Target, a type II toxin-antitoxin system PemK/MazF family toxin from Alicyclobacillus: MKPSDTYWNLMNVRRGQIYLMKVQFSDLSGEKIRPVVVIGTDRVDDDVTVVFVTSSPPRLRYDVQITEWSVAGLLKPSTVRASKFLTVHKGRFLKPLGTLTDSDLQAVMTAVRSYLL
Binder, a 68-residue minibinder, as first designed: MTEKERYLLEGGRKIKEYFKALGLAKNNEIEVFIDDEDDEVIFLFSDGNYMQLDLEEFEKVLKKAKAQ

Backbone model:
């Protein structure tokens, strides 16, 4: 059994949690990933809405620099792209990385709201 | 799959074998993933740890792996 096969089945997914998430290649292998922050959940279909995380500095209008990245479980200074979101089945999650601090999560949620409204 | 994605994955698999030869994996359980937006290679270990190499780090480790 590969390391990635069981992690998403073991976790209650909640807003503010950070995961490594599979992204589909054309080859269907699932070997591409992105870090993501959970911003919403749907327990009926086991769907989650996520925003993408990058190690690049902020460049888009709704980017949020994460100041407490180490406490949150990220390995590098990171940016959340609040305008880049997606709803997927939680089965795409490979591994929990941690959880944003309350202040960083509030900044992310504010940016998401500002983008949508 | 782009040529960059192939380079990162193939190099990552070479590095995976190098890590196994160094004794860094139990039961040969390392998975290789890429983040092509950030040009990074990620190794997920069976103990729940992971390693994340940016392109500069990746190329340094790959050079060592090829020197085996």

All structures and binding effects described here are computed, not measured.

The first variant carries two mutations, Glu5Arg and Lys14Leu, in the parent sequence, meaning the best design so far at each stage. Both positions lie in the binder's first helix. Glu5 rests against Lys32 of the target and forms a salt bridge with it, whereas Lys14 has no steady target contact. Computed for Glu5Arg with Lys14Leu: weaker binding to the target. The parent sequence is retained. The variant has no confidently modelled interface, so its new contacts cannot be read. A plausible contribution is repulsion between Arg5 and target Lys32, both positively charged, but the two mutations are not separated.

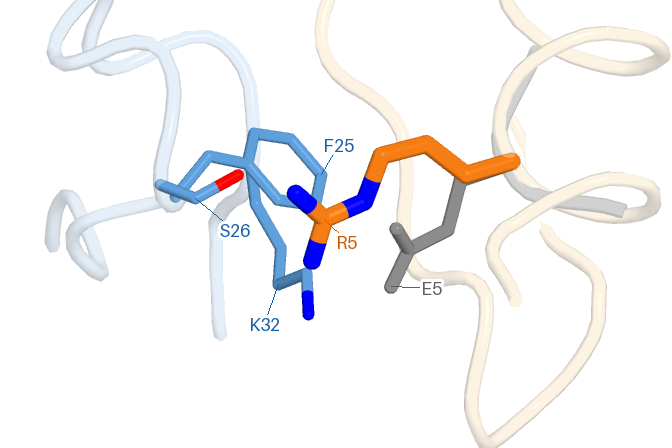
Close-up of Glu5Arg, laid onto the earlier design's pose, with the old side chain in gray, the new one in orange and target residues Phe25, Ser26 and Lys32 in blue. Dashes in these pictures mark polar contacts in a single prediction; the text follows the consensus of the predictions, so the two can differ.

The second variant combines Glu37Leu, in the loop after the binder's first strand, with Glu40Asp, at the start of the second strand. In the parent sequence, Glu37 forms salt bridges with target Arg34 and Arg81, and Glu40 forms one with target Lys76. Given Glu37Leu and Glu40Asp, the variant is expected to roughly equal the running best in binding the target, and the parent sequence stands. Leu37 now lies against target Arg34 and Phe52, while Asp40 hydrogen-bonds to target Ser55. Nonpolar contact and a new polar contact may together offset the lost salt bridges, although the pair does not show what either mutation does alone.

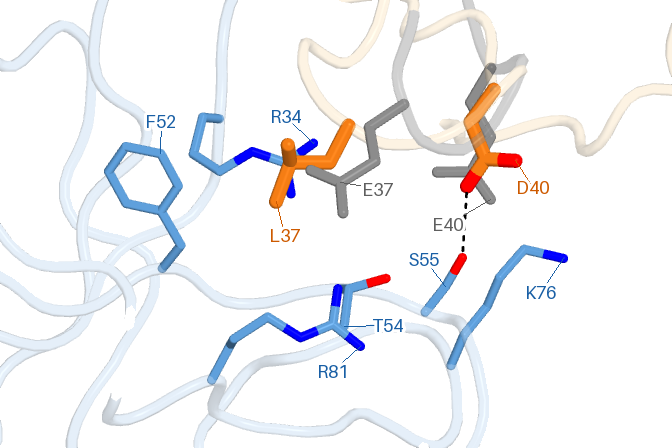
Close-up of Glu37Leu and Glu40Asp with target residues Arg34, Phe52, Thr54, Ser55, Lys76 and Arg81.

Asp35Asn alters the binder's first strand, where Asp35 forms a salt bridge with target Arg34. After Asp35Asn, the binder likely binds tighter, by a plain margin in the predicted ranking, and the mutation enters the parent sequence. Asn35 keeps a polar link to target Arg34 as a hydrogen bond. Nearby, Glu37 exchanges its salt bridge with that arginine for closer packing, and Asp38 and Gln52 gain contacts with target Ser55 and Leu75. The contacts show that a neutral amide can replace the acid here, but not clearly why it is favored.

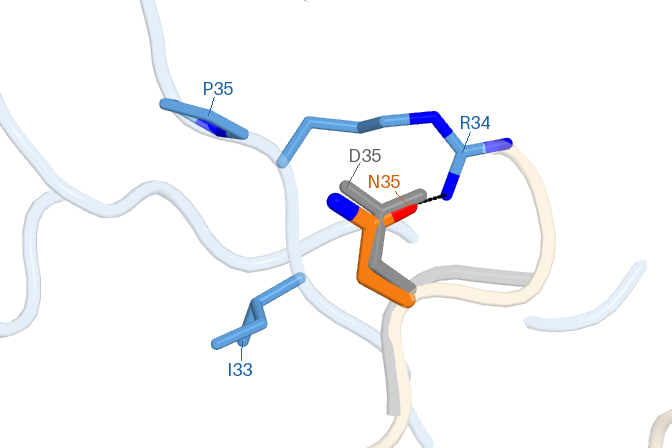
Close-up of Asp35Asn with target residues Ile33, Arg34 and Pro35.

The next variant joins Asn28Asp, in a loop before the first strand, to Tyr50Arg, in the third strand. Asn28 has no steady target contact. Tyr50 lies against target Leu75, Lys95 and Leu97. Computed for Asn28Asp with Tyr50Arg: much tighter binding to the target. Both mutations are carried forward. Asp28 gains only a marginal contact with target Pro3. Arg50 keeps its packing against Leu75 and Leu97 and adds a hydrogen bond to the backbone of target Gly73. Arginine's long side chain can combine nonpolar contact with hydrogen bonding, which may favor it here, but the gain belongs to the pair until the mutations are tested apart.

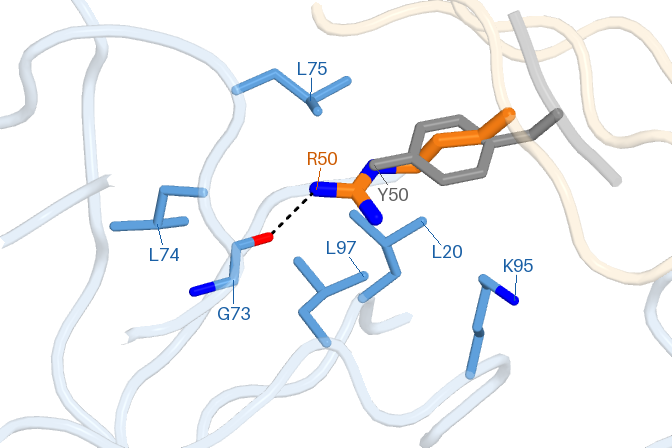
Close-up of Tyr50Arg with target residues Leu20, Gly73, Leu74, Leu75, Lys95 and Leu97.

Lys60Glu reverses a charge in the binder's second helix, at a position without a steady target contact. Given Lys60Glu, the variant is expected to perform about as well as the running best in binding the target. The parent sequence is unchanged. Glu60 also makes no steady contact, which is consistent with a side chain that lies away from the interface.

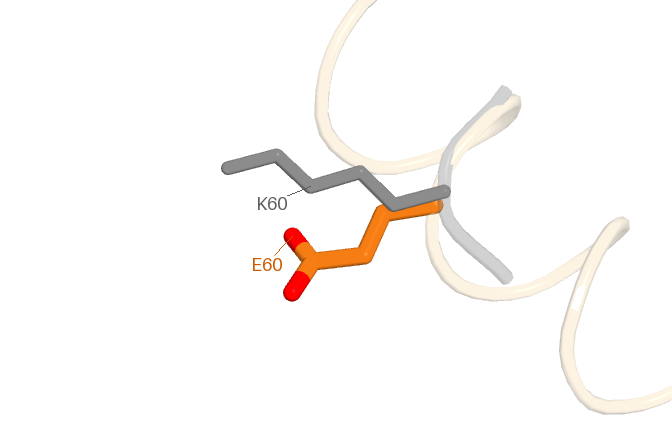
Close-up of Lys60Glu, with no target residue near enough to be drawn.

Asp38Val replaces an acid in the loop between the first two strands. Asp38 packs against target Thr54, hydrogen-bonds to it, and makes a further hydrogen bond to the backbone of target Ser55. After Asp38Val, the binder likely binds about as before, according to the prediction, and the parent sequence is kept. Val38 has only slight contact with target Thr54, Ser55 and Ser56, and the salt bridge from Glu40 to target Lys76 is lost. In turn, Asn35 regains its hydrogen bond to target Arg34, and Glu37 forms one to Thr54. These neighboring contacts may compensate for the polar links that valine cannot make.

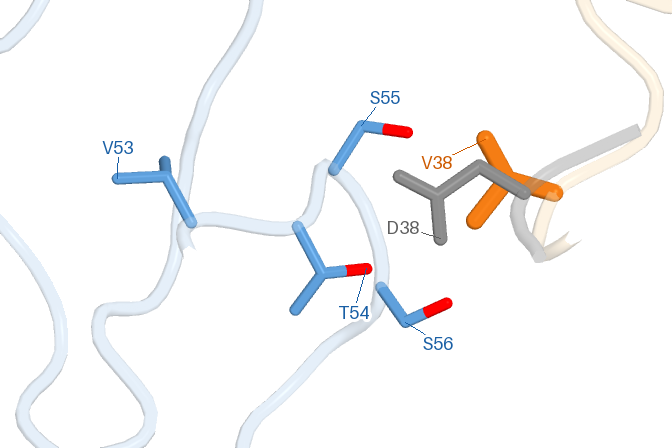
Close-up of Asp38Val with target residues Val53, Thr54, Ser55 and Ser56.

Ile34Asn falls in the binder's first strand. Ile34 pairs through its backbone with the backbones of target Glu31 and Ile33, while its side chain rests against target Lys32. Computed for Ile34Asn: weaker binding to the target. The mutation is not carried forward. Asn34 preserves the backbone pairing but no longer packs against Lys32. The likely cost is the loss of a nonpolar side chain that covers part of the lysine. A new salt bridge between binder Glu57 and target Lys76 does not make up for it in the prediction.

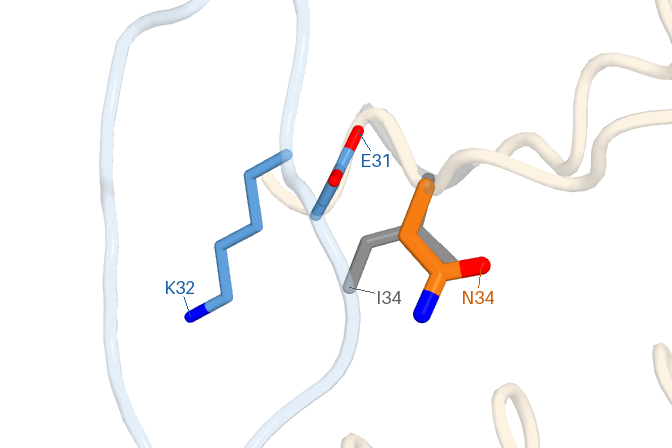
Close-up of Ile34Asn with target residues Glu31 and Lys32.

Ile34His tests a larger, ring-bearing side chain at the same position, against the same backbone pairing and Lys32 contact. Given Ile34His, the variant is expected to fall short of the running best in binding the target, so isoleucine remains. His34 also keeps the backbone hydrogen bonds and loses the packing on target Lys32. As with asparagine, the polar replacement probably gives up useful nonpolar contact, and added size does not restore it.

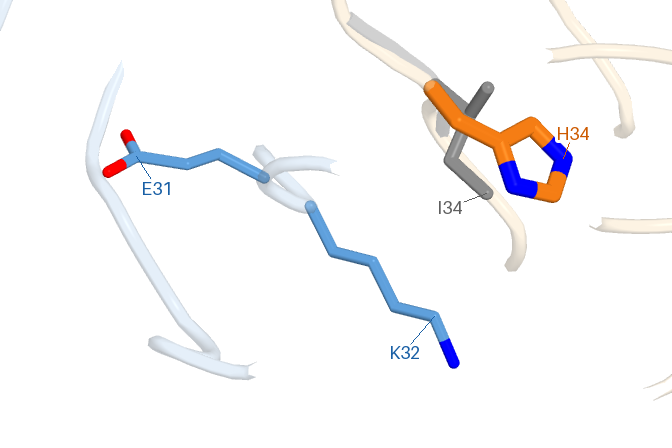
Close-up of Ile34His with target residues Glu31 and Lys32.

Gly48Ala adds a methyl group in the binder's third strand. The backbone of Gly48 hydrogen-bonds to target Lys95. After Gly48Ala, the binder likely binds much as before, by the same kind of prediction, and the parent sequence is retained. Ala48 keeps the hydrogen bond, as expected for an interaction made by the backbone, and binder Leu44 gains contact with target Ser4. The small methyl group appears to be accommodated.

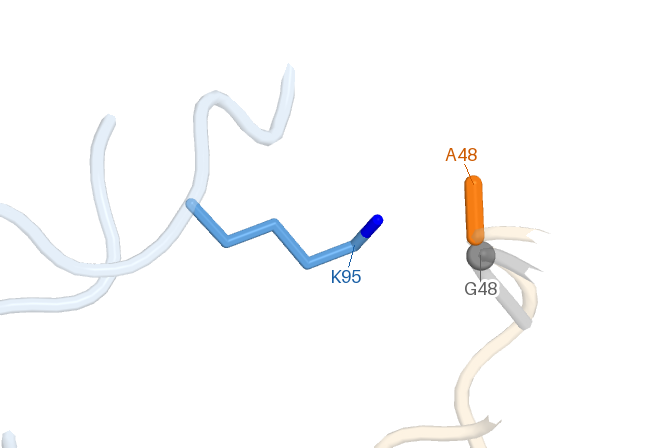
Close-up of Gly48Ala with target residue Lys95.

Phe45His changes the binder's second strand at a residue that only grazes target Pro3. Computed for Phe45His: nearly unaltered binding to the target. Phenylalanine is kept in the parent sequence. His45 has the same slight contact. Elsewhere, Met1 and Leu9 gain contact with target Phe25 and Leu44 with target Leu94, while Arg13 loses its salt bridge with target Glu31 and Ile34 one backbone hydrogen bond to that residue. With so little contact at position 45 itself, a small effect is unsurprising.

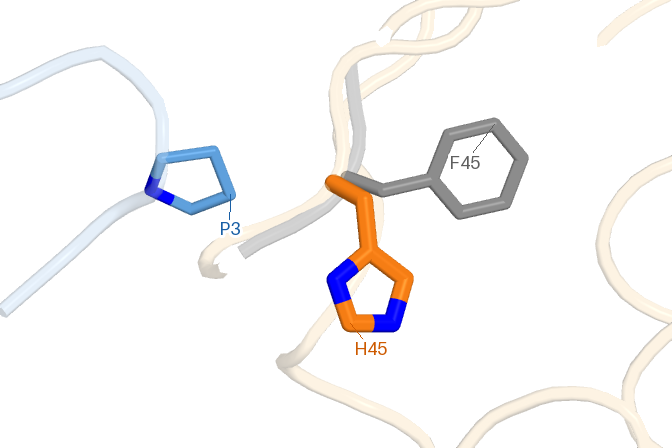
Close-up of Phe45His with target residue Pro3.

Phe33Arg places a charged side chain in the first strand. Phe33 packs against target Glu31, Ile33 and Leu94, a largely nonpolar setting with one acidic neighbor. Given Phe33Arg, the variant is expected to fall far short of the running best in binding the target. The parent sequence is unchanged. No interface is modelled with confidence, so the contacts of Arg33 remain unknown. The likely problem is the placing of a positive charge where an aromatic ring meets Ile33 and Leu94.

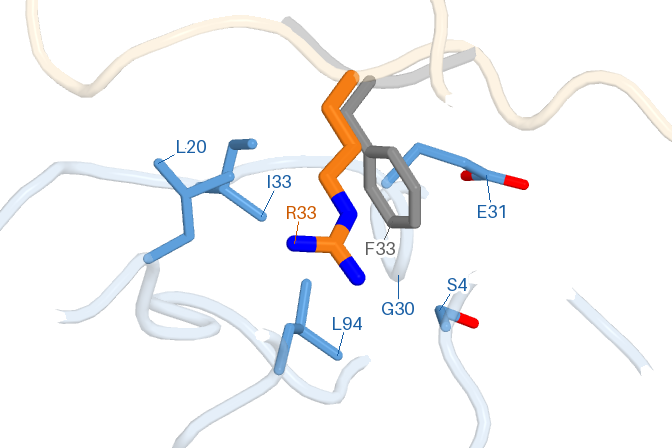
Close-up of Phe33Arg, laid onto the earlier design's pose, with target residues Ser4, Leu20, Gly30, Glu31, Ile33 and Leu94.

Ile34Asp returns to the residue that pairs with target Glu31 and Ile33 and packs on Lys32. After Ile34Asp, the binder likely binds far more loosely, and this prediction leaves the parent sequence as it is. The variant lacks a confident interface. Aspartate might be expected to attract Lys32, yet any such attraction evidently does not rescue the model. Loss of the nonpolar side chain fits this result as well as those for asparagine and histidine, and the negative charge close to target Glu31 may add to the penalty.

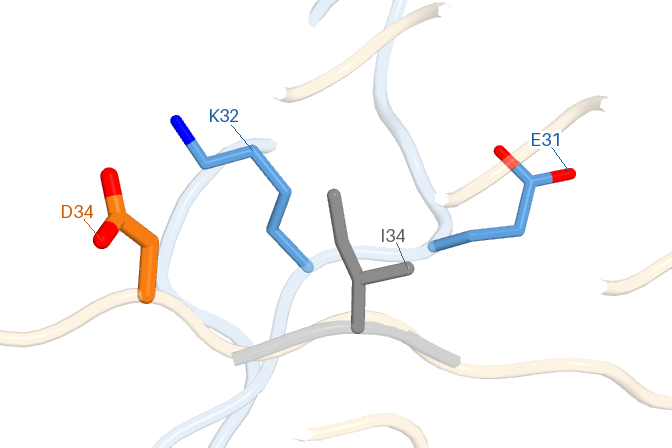
Close-up of Ile34Asp, laid onto the earlier design's pose, with target residues Glu31 and Lys32.

Glu31Asn lies at the start of the binder's first strand. Glu31 packs against target Lys2, Pro3 and Ser4, with hydrogen bonds to both the side chain and the backbone of Ser4. Computed for Glu31Asn: essentially unaltered binding to the target. Glutamate stays in the parent sequence. Asn31 makes no steady target contact, so a whole set of modelled interactions disappears at little predicted cost. The contacts do not explain this tolerance, though they suggest that this edge of the interface contributes little.

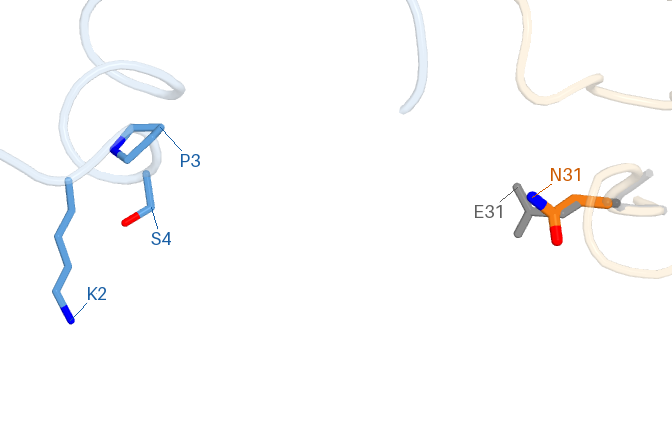
Close-up of Glu31Asn with target residues Lys2, Pro3 and Ser4.

Glu40Lys reverses the charge at the start of the second strand, where Glu40 hydrogen-bonds to target Ser55 and forms a salt bridge with target Lys76. Given Glu40Lys, the variant is expected to fall far short of the running best in binding the target, and it is set aside. Its interface is not modelled with confidence. Lys40 would bring a positive charge towards the positively charged Lys76, and repulsion in place of attraction is the likely reason.

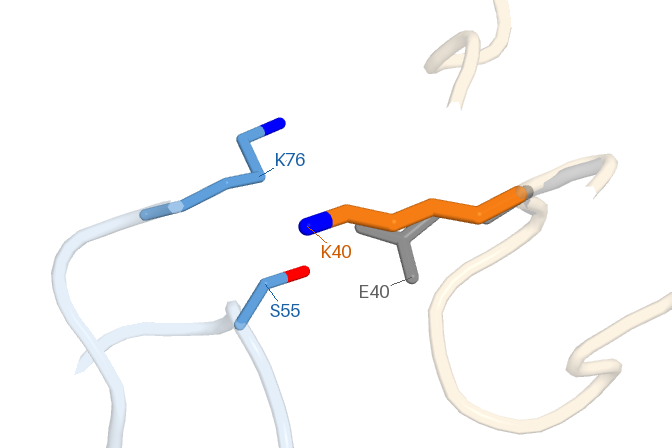
Close-up of Glu40Lys, laid onto the earlier design's pose, with target residues Ser55 and Lys76.

Ile42Tyr enlarges a side chain in the middle of the second strand, where Ile42 packs on target Ile33. After Ile42Tyr, the binder likely binds tighter, a plain predicted gain, and the mutation joins the parent sequence. Tyr42 keeps the contact with Ile33 and reaches target Leu20 as well. Around target Lys76, Gln52 gains packing and Glu57 a salt bridge, while Glu40 loses its own. The larger aromatic side chain probably helps by covering more nonpolar surface.

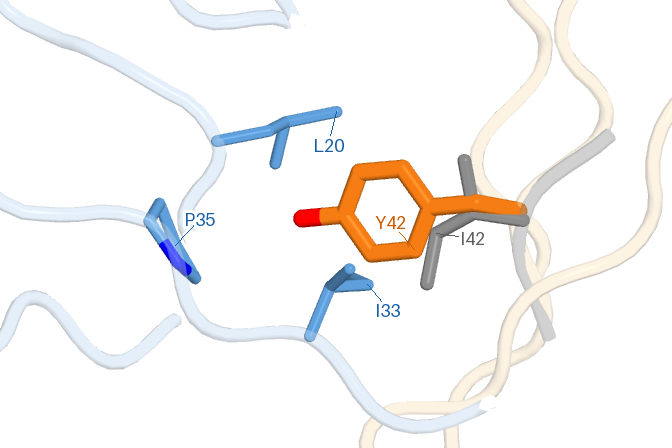
Close-up of Ile42Tyr with target residues Leu20, Ile33 and Pro35.

Glu40His revisits the start of the second strand. In the updated parent sequence, Glu40 retains its hydrogen bond to target Ser55 but no longer has the salt bridge with Lys76. Computed for Glu40His: much weaker binding to the target. Glutamate is kept. Again no confident interface is obtained. Histidine, like lysine, removes the acid near Lys76, which may matter even when no direct salt bridge is modelled.

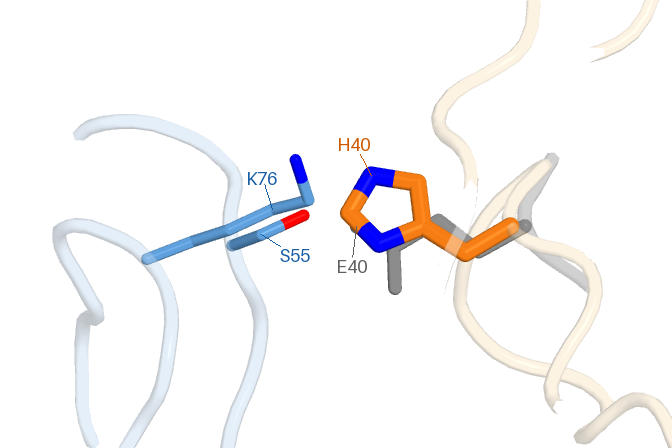
Close-up of Glu40His, laid onto the earlier design's pose, with target residues Ser55 and Lys76.

Phe33Leu exchanges the aromatic ring for a smaller nonpolar side chain. Phe33 here packs against target Ser4, Glu31, Ile33 and Leu94. Given Phe33Leu, the variant is expected to come out about equal to the running best in binding the target, and phenylalanine remains. Leu33 keeps the contacts with Glu31 and Ile33 but loses those with Ser4 and Leu94. Nonpolar character therefore seems to matter more here than the ring itself.

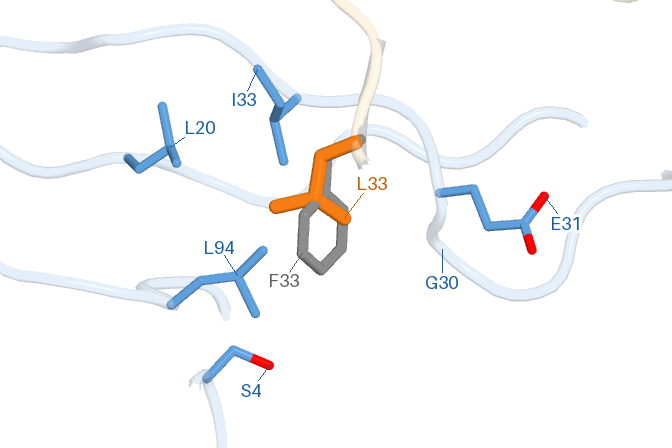
Close-up of Phe33Leu with target residues Ser4, Leu20, Gly30, Glu31, Ile33 and Leu94.

The best design overall is the parent sequence containing Asn28Asp, Asp35Asn, Ile42Tyr and Tyr50Arg, predicted to bind far better than the first design: MTEKERYLLEGGRKIKEYFKALGLAKNDEIEVFINDEDDEVYFLFSDGNRMQLDLEEFEKVLKKAKAQ

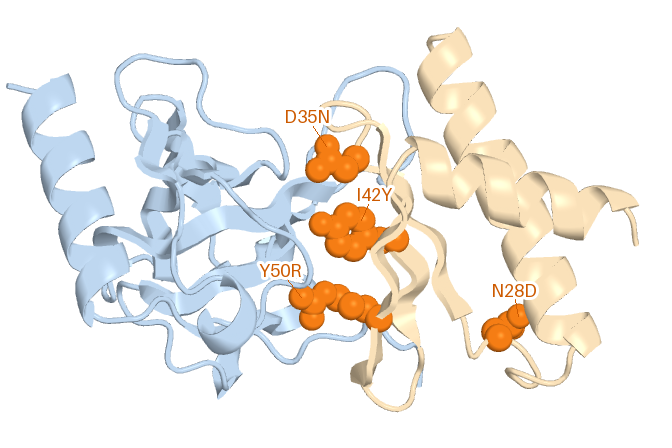
The whole final complex, with the target in pale blue, the binder in pale orange and the side chains that differ from the first design as orange spheres.

Taken together, the predictions favor a binder that sets a nonpolar strand face against this target and places acids beside its lysines. Position 33 needs a nonpolar side chain, phenylalanine or leucine, against target Ile33, and arginine is to be avoided. Position 34 favors isoleucine over Lys32; asparagine, histidine and especially aspartate are disfavored, even where backbone pairing survives. Position 42 favors tyrosine, which spans Leu20 and Ile33.

Position 40 calls for an acid near Ser55 and Lys76. Glutamate is the safest choice, aspartate is tolerated at least alongside Glu37Leu, and lysine and histidine are strongly disfavored. An acid at position 5 suits Lys32, although the evidence against arginine there comes from a double mutation. Asparagine at position 35 is preferred to aspartate near Arg34. Arginine at position 50 suits the Gly73 backbone and the neighboring leucines, with the caveat that it was introduced together with Asn28Asp.

Positions 31, 38, 45, 48 and 60 tolerate the single mutations tried, so they offer room for change but little evidence of gain. A modelled contact is thus not proof of importance: losing those of Glu31 costs little in the prediction, whereas replacing Ile34 or Glu40 with the wrong chemistry costs much more.